The target is a ricin B lectin domain-containing protein from Pasteurellaceae.

Target sequence: MIAYRCHGKANQRFEFVNSQIKVNGQCLDVGGERQNDGAKVITYRCHGGENQQWFRDGQQIRSSMSGKCLDIGKQGNKLAIYQCDGSRGQQFFY

Starting antibody Fv, numbered sequentially along each chain: VH: EVKLEESGGGLVQPGGSMKLSCAASGFTISDFNMNWVRQSPEKGLEWVAEIASKANDSAIYYAESVKERFTILRDDSKSSVYLQMNSLRAEDTGIYYCSRPPIRKRDNPDLNKEVWGAGTTVTVSS VL: DIQMTQSPTSLSASVGETVTITCRTSENADYKLTWYQQKQGKSPQVLVYNADRLADGVPSRFSGSGSGTQYSLKINSLQPEDFGTYYCQHSGATTSTFGGGTKLEIK

In silico complex, binder last:
């Protein structure tokens, strides 16, 4: 069994399965395998590529591809990756 | 050697049914997402359907043009993917390919190759 | 589904020339755009993926570029083996769409 928690407002639920993060049966995906700060994270059909692989590092969720942190806040309500800076938008609870 | 081989094409009347097969060798078929793509002179290449790997819950996706008429299936014991086609129309005529999309992971070049079969021809005609 | 406009539909060129093929999408493709080459009687082969990444074994005279809704494939110094048909493909979240294709013929 894998438990997960949303950051911030209720009703966002992330499910860690096999190093993927599932939302409504789709996977969080760094679009186009980009590695820059601000690269968009989208929901996408699951394929197991490195741009759909994530690992937990304390309260941070980090891309296996770039090592950058999943972030909500720096682009409003949109998910992106950024250099890990410890900000509240990069902290997730489980 | 990673290889895909389609079969089952032929001539069929409008409204008829046909089942295509894609035999996989050299890899475990349930580890990959698998696609059907068709080609006609009028439309060129057209994506048809995908079945996801077992690890991704074998999720199934269809192009809108074939939704509710076509069914994609995988049989792991036969290392095969199938496309069951019902209510066939003239516009379904074409060469049908199966393909294996890559899984792009660091340090695993065998997974990083997109593989296509040679195709099987379906003709829907009176 | 995303709408894909690939241009030109056909193109005549001589060996040694440089050509550009364009693909426009009705919405942001998020770099999920692949270029294929298809030679007569063969299945498609990947040239460029993720808009600008060259597939292994593909000659460096091929290059891809673009972002957002506009993407291009450039072929520098055409060789005899480059004649054939080219397709762009957007790989969306739950569906995929090909462009209409570009037939590249010898002048």
């Amino acid at each position: 069994m894998i438990a997960y928690r949303c950051h911030g407002k209720a009703n966002q639920r992330f499910e860690f399965v096999n190093s993927q993060i599932k939302v409504n049966g789709q996977c969080l995906d760094v679009g186009g395998e980009r590695q820059n700060d601000g690269a968009k994270v989208i929901t996408y059909r699951c394929h197991g590529g490195e741009n759909q692989q994530w690992f937990r590092d304390g309260q941070q969720i980090r891309s296996s591809m770039s090592g950058k942190c999943l972030d909500i806040g720096k682009q409003g309500n949109k998910l992106a990756i950024y250099q890990c800076d410890g900000s509240r938008g990069q902290q997730f609870f489980y | 050697e990673v290889k895909l081989e389609e079969s089952g094409g032929g001539l069929v009347q409008p409204g008829g049914s046909m089942k295509l097969s894609c035999a996989a060798s050299g890899f475990t078929i349930s580890d990959f997402n698998m696609n059907w793509v068709r080609q006609s002179p009028e439309k060129g290449l057209e994506w048809v359907a995908e079945i996801a790997s077992k690890a991704n819950d074998s999720a199934i996706y269809y192009a809108e043009s074939v939704k509710e008429r076509f069914t994609i299936l995988r049989d792991d014991s036969k290392s095969s993917v199938y496309l069951q086609m019902n209510s066939l129309r003239a516009e379904d005529t074409g060469i049908y390919y199966c393909s294996r999309p890559p899984i792009r992971k660091r340090d695993n070049p065998d997974l990083n190759k997109e593989v296509w079969g040679a195709g099987t021809t379906v003709t829907v005609s009176s | 589904d995303i709408q894909m406009t690939q241009s030109p539909t056909s193109l005549s060129a001589s060996v040694g020339e440089t050509v550009t093929i364009t693909c426009r999408t009705s919405e942001n493709a998020d770099y999920k755009l692949t270029w294929y080459q298809q030679k007569q009687g063969k299945s498609p082969q990947v040239l460029v993926y993720n808009a600008d990444r060259l597939a292994d074994g593909v000659p460096s005279r091929f290059s891809g570029s673009g972002s957002g809704t506009q993407y291009s494939l450039k072929i520098n110094s055409l060789q005899p083996e480059d004649f054939g048909t080219y397709y762009c493909q957007h790989s969306g979240a739950t569906t995929s769409t090909f462009g209409g294709g570009t037939k590249l013929e010898i002048k």

All structures and binding effects described here are predicted by computer rather than measured at the bench.

What happens when heavy Asp57Ser and light Lys32Arg are made together?

Result: The variant is predicted to bind better. In CDR-L1, Arg32 keeps the lysine's salt bridge to target Asp29 and its packing against Tyr44, and also reaches target Gly31 and Ile42, a surface that may suit its broad guanidinium group. In CDR-H2, Ser57 gives up a salt bridge to target Lys22. This comparison cannot separate the swaps, and both enter the incumbent, the best design so far.

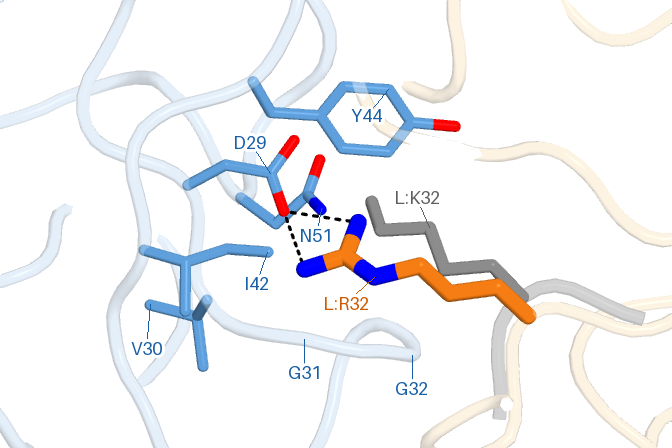
Light Lys32Arg near target Asp29, Gly31, Ile42 and Tyr44, with the old side chain gray, the new one orange and target residues blue. Dashes in these pictures mark polar contacts in a single prediction; some don't hold up in repeat predictions, and the text doesn't count them.

How does heavy Arg104Gln, in CDR-H3, compare with the incumbent?

Result: It is expected to reduce affinity sharply. Heavy Arg104 lies against target Glu33, pairs with its charge and shares a backbone hydrogen bond with target Glu50. Losing the charge may matter, but the variant cannot be placed reliably, so its contacts are unknown.

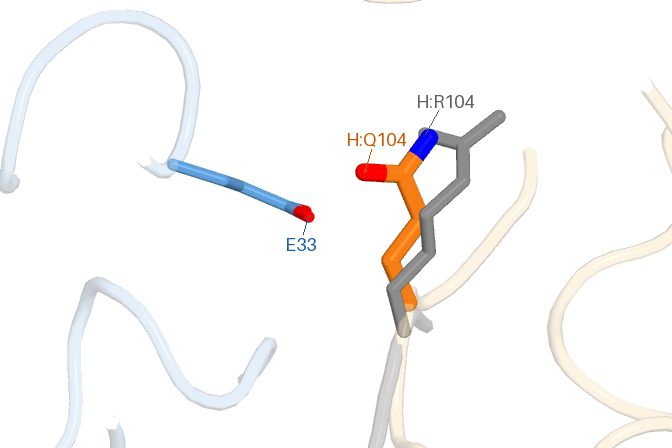
Heavy Arg104Gln beside target Glu33.

What does light Tyr31Thr do in CDR-L1?

Result: This variant is predicted to bind worse. The tyrosine rests against target Arg34, whereas threonine only grazes target Gly32 and Arg34. It is probably too short to replace the ring's packing surface.

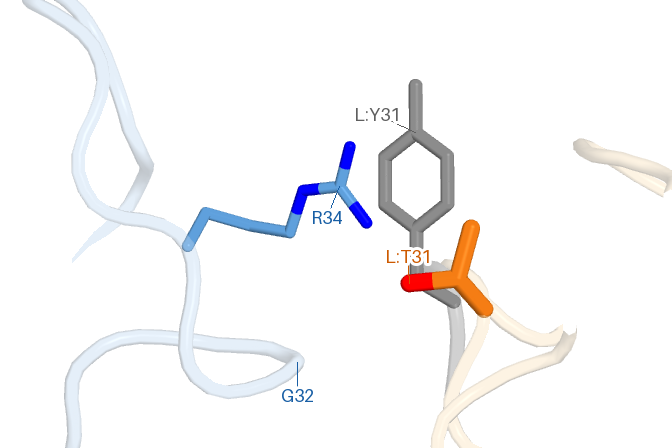
Light Tyr31Thr with target Gly32 and Arg34.

What follows from light Ser96Val in CDR-L3?

Result: Predicted binding is essentially unchanged, and the incumbent stays. Serine hydrogen-bonds to target Arg45, which valine hardly reaches, and the backbone bond from light Thr95 to that arginine also disappears. These bonds seem to contribute little on balance.

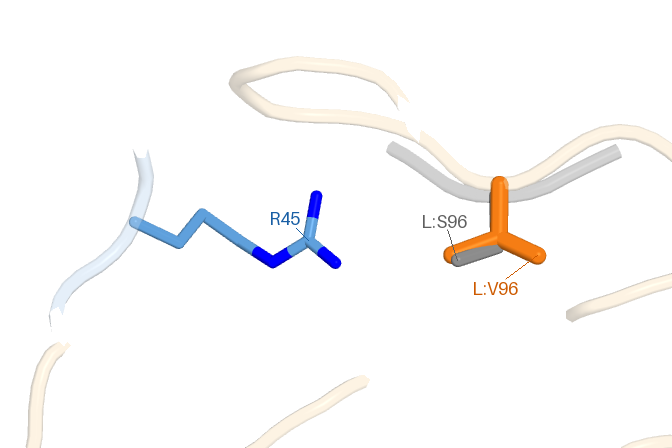
Light Ser96Val beside target Arg45.

How does heavy Lys105Arg fare in CDR-H3?

Result: The swap is predicted to stabilize the complex and joins the incumbent. Lysine only brushes the target, while arginine hydrogen-bonds to target Gln53 and the Gly48 backbone and packs against Gly49. Heavy Arg106 also gains a backbone hydrogen bond to target Glu50. Arginine's longer reach and extra donors plausibly suit this loop.

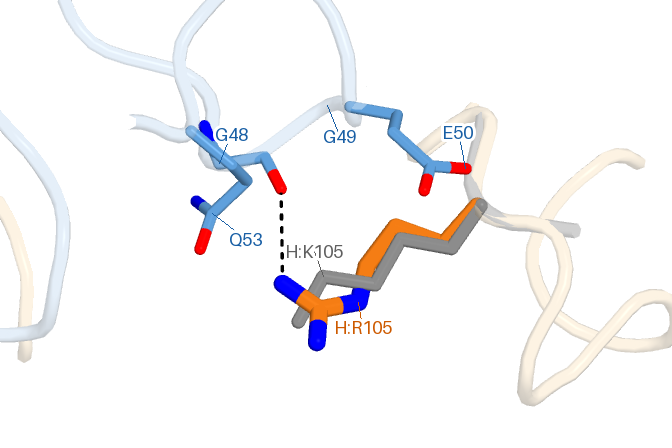
Heavy Lys105Arg with target Gly48, Gly49, Glu50 and Gln53.

What is the effect of light Ser96Asp?

Result: It is expected to enhance affinity and is carried forward. The hydrogen bond to target Arg45 becomes a salt bridge, although heavy Arg106 loses its bond to the target Ser64 backbone. Since neutral serine and valine perform alike, the negative charge is the likely source of the gain.

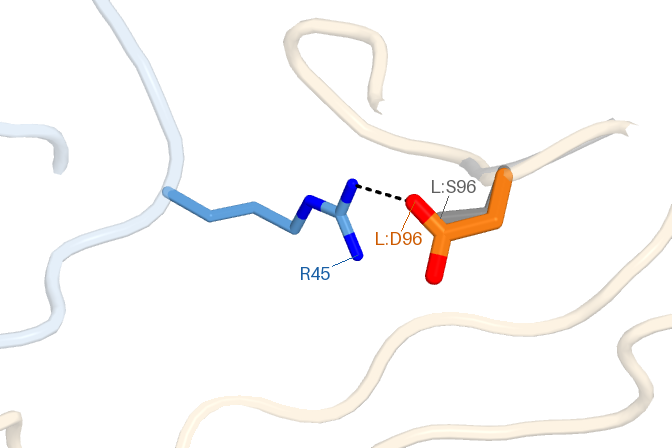
Light Ser96Asp beside target Arg45.

What if heavy Arg104Ala is combined with light Arg53Ile?

Result: The pair is predicted to destabilize the complex severely. Heavy Ala104 keeps the backbone bond to target Glu50 but no longer packs against target Glu33. In CDR-L2, Arg53 forms a salt bridge with that same Glu33 and hydrogen-bonds to its backbone, whereas isoleucine makes no lasting contact. Taking both arginines from this acidic residue probably explains the loss, though their shares are unknown.

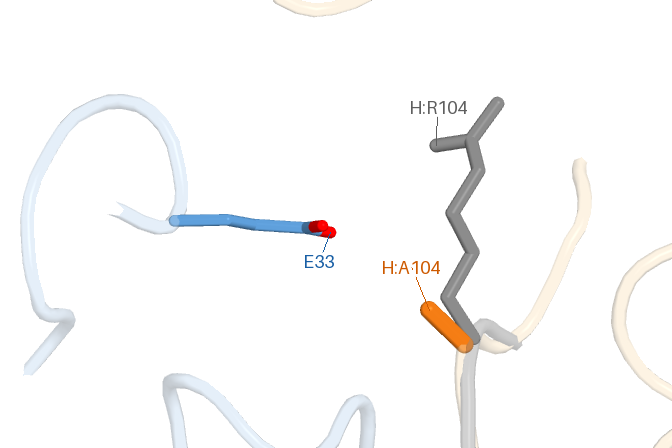
Heavy Arg104Ala beside target Glu33.

What happens with light Arg32Lys, which restores the starting residue?

Result: The variant is predicted to bind far worse. Lysine retains the contacts with target Asp29, Ile42 and Tyr44 but loses Gly31, while light Asp30 gains a salt bridge to target Lys40. This isolates light Arg32 as valuable in the incumbent, although such modest contact changes do not fully explain the size of the effect.

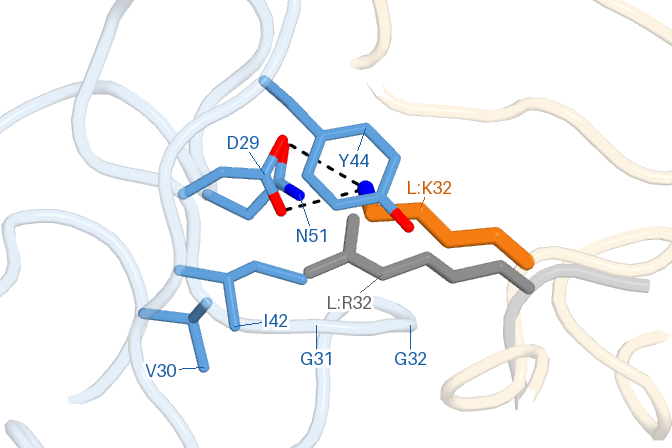
Light Arg32Lys near target Asp29, Gly31, Ile42 and Tyr44.

How does CDR-L3 respond to light Ser91Phe?

Result: The swap is expected to reduce affinity greatly. A backbone hydrogen bond to target Tyr44 gives way to packing against target Arg45 and His47, and heavy Ala55 gains a backbone bond to target Lys22. The bulky ring may shift how the antibody sits.

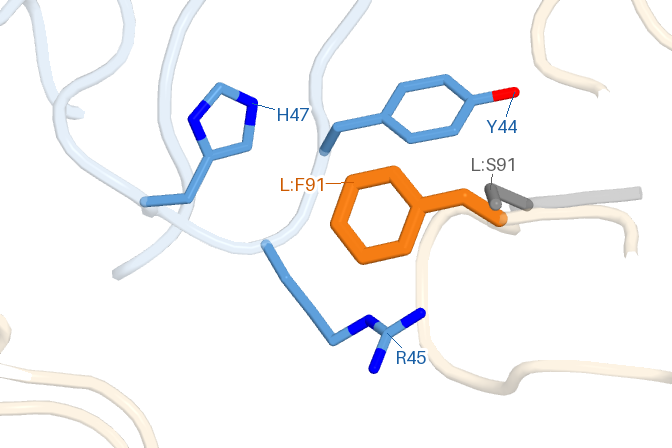
Light Ser91Phe with target Tyr44, Arg45 and His47.

What do light Tyr31Asn and light Arg32Trp do together?

Result: They are predicted to destabilize the complex markedly. They remove both the ring that rests on target Arg34 and the arginine that pairs with target Asp29 and covers Gly31, Ile42 and Tyr44. No dependable binding geometry emerges, and neither swap can be blamed alone.

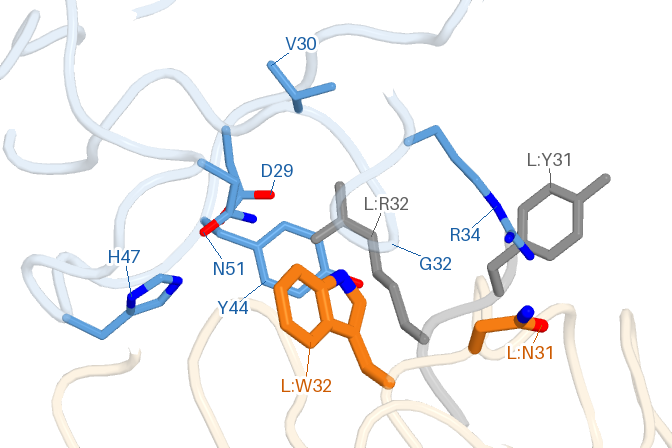
Light Arg32Trp and Tyr31Asn near target Asp29, Arg34 and Tyr44.

Where does heavy Arg104Ser with light Arg53Lys stand against the incumbent?

Result: It is predicted to bind worse. Heavy Ser104 replaces packing against target Glu33 with a hydrogen bond and keeps the backbone bond to target Glu50. Light Lys53 loses the arginine's bonds to Glu33 yet stays near the like charge of target Arg34, and heavy Ile103 comes away from target Gly48. These polar replacements appear to make up only part of what the arginines provide.

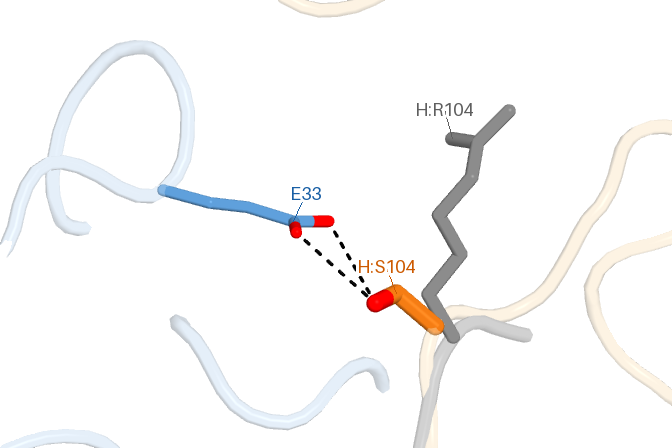
Heavy Arg104Ser beside target Glu33.

What comes of pairing heavy Ser57Leu with heavy Arg104Ala?

Result: Together they are expected to reduce affinity steeply. Leucine finds no steady partner where serine skims target Lys22. Alanine again keeps the backbone bond to target Glu50 but loses the packing against Glu33, and light Thr95 loses its bond to target Arg45. The other variants at heavy 104 make that swap the likelier cause, without clearing the leucine.

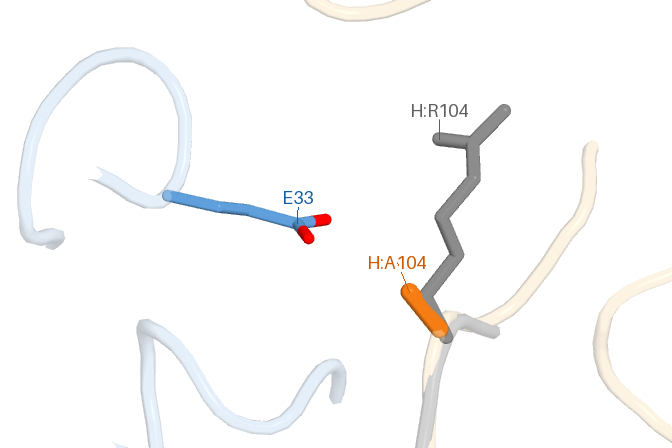
Heavy Arg104Ala with target Glu33.

How do heavy Asn33Tyr and light Ala93Phe affect the complex?

Result: The variant is predicted to bind much worse. In the incumbent, heavy Asn33 hydrogen-bonds to the target Cys46 backbone, while light Ala93 nestles against target Tyr44 and bonds through its backbone to target Gln26 and Arg45. Aromatic rings may crowd either site, but the variant's placement is too uncertain to tell.

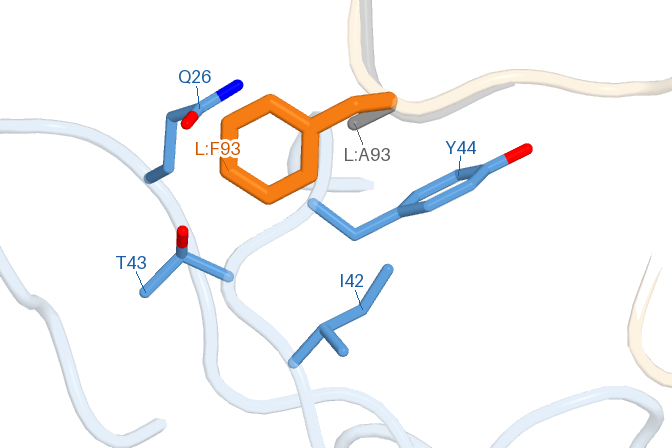
Light Ala93Phe, laid onto the incumbent's pose, with target Gln26, Ile42, Thr43 and Tyr44.

What does light Asn50His change in CDR-L2?

Result: It is predicted to destabilize the complex. Like asparagine, histidine packs against target Gly32 and Glu33, hydrogen-bonds to Glu33 and makes a backbone bond to Arg34. Heavy Arg104 loses its packing against target Glu33, while heavy Arg105 and Arg106 gain contacts with target Gln53 and Ser64, respectively. These mixed changes offer no clear explanation.

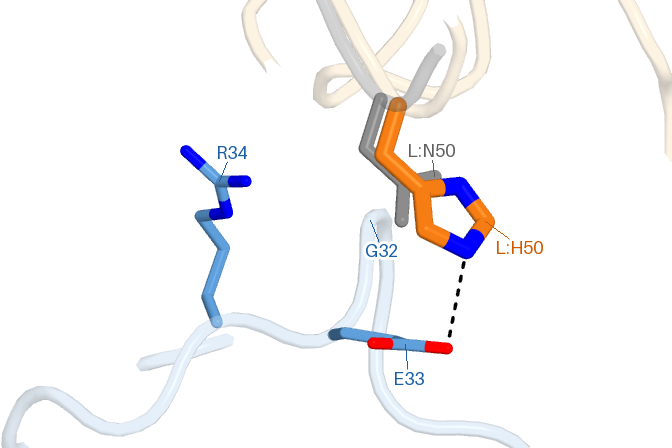
Light Asn50His with target Gly32, Glu33 and Arg34.

How does light Asp96Phe compare?

Result: This variant is predicted to bind far worse. Packing replaces the salt bridge to target Arg45. Light Ala93 and Thr95 lose backbone bonds to target Gln26 and Arg45, respectively, while light Thr94 gains one to Arg45 and heavy Arg106 bonds to the target Ser64 backbone. Lost charge and a rearranged CDR-L3 probably both contribute.

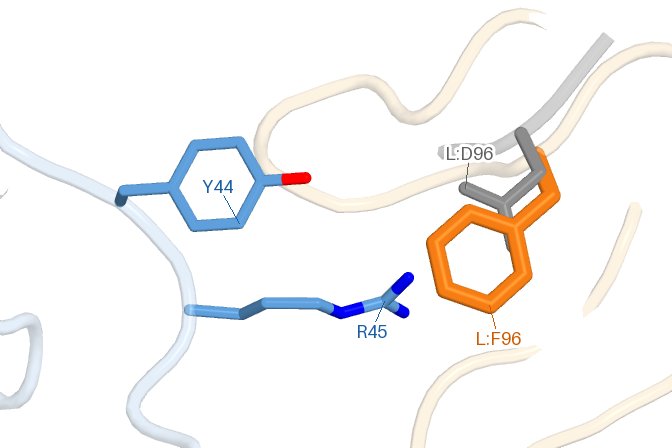
Light Asp96Phe near target Tyr44 and Arg45.

What happens when light Gly92Trp accompanies light Asp96Gln?

Result: The swaps are expected to reduce affinity greatly. Glycine's backbone bonds to target Tyr44 and Arg45 vanish, with tryptophan making only glancing contact, and glutamine lies against Arg45 without a salt bridge. Light Arg32 loses its packing against target Ile42, and light Ala93 its bond to target Gln26. New contacts from heavy Glu50 to target Arg45 and from heavy Ala55 to target Lys22 apparently cannot compensate. Either swap, or both, could be responsible.

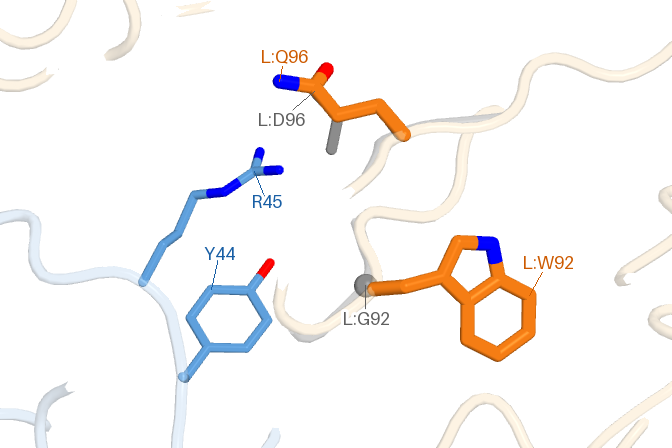
Light Gly92Trp and Asp96Gln with target Tyr44 and Arg45.

The best design carries heavy Asp57Ser and Lys105Arg with light Lys32Arg and Ser96Asp. It is predicted to bind far better than the starting antibody, and its interface is modelled with moderate confidence.

Final sequence: VH: EVKLEESGGGLVQPGGSMKLSCAASGFTISDFNMNWVRQSPEKGLEWVAEIASKANSSAIYYAESVKERFTILRDDSKSSVYLQMNSLRAEDTGIYYCSRPPIRRRDNPDLNKEVWGAGTTVTVSS VL: DIQMTQSPTSLSASVGETVTITCRTSENADYRLTWYQQKQGKSPQVLVYNADRLADGVPSRFSGSGSGTQYSLKINSLQPEDFGTYYCQHSGATTDTFGGGTKLEIK

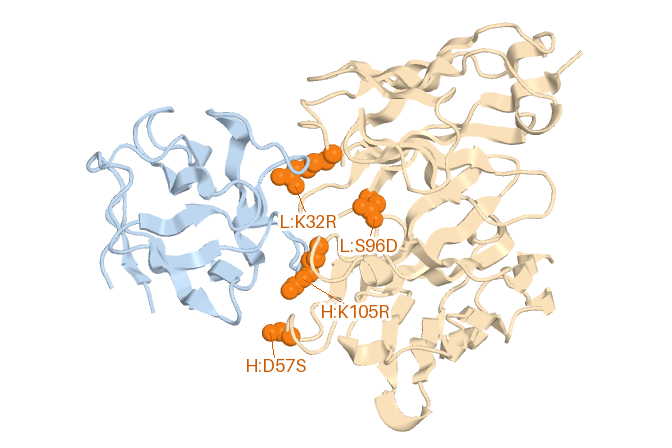
The final complex, with the target pale blue, the antibody pale orange and the side chains that differ from the start as orange spheres.

The predictions favor a binder that matches this target's charges with side chains of the right reach. Light 32 favors arginine over lysine, pairing with target Asp29 and covering the neighboring surface. Light 96 favors aspartate opposite target Arg45, and heavy 105 favors arginine along the loop around target Gly49, although its hydrogen bonds are absent from the final model. Around target Glu33, the predictions support keeping heavy Arg104, light Asn50 and probably light Arg53, which is never changed alone. Light Tyr31 supplies a ring for target Arg34, while the contribution of heavy Ser57 remains unresolved.

The predictions also favor small residues at light 91 to 93, where the backbone binds along target Tyr44 and Arg45, though only position 91 is tested alone. They argue against putting aromatic bulk into CDR-L3, shortening light Tyr31 or trading the interface arginines for smaller side chains.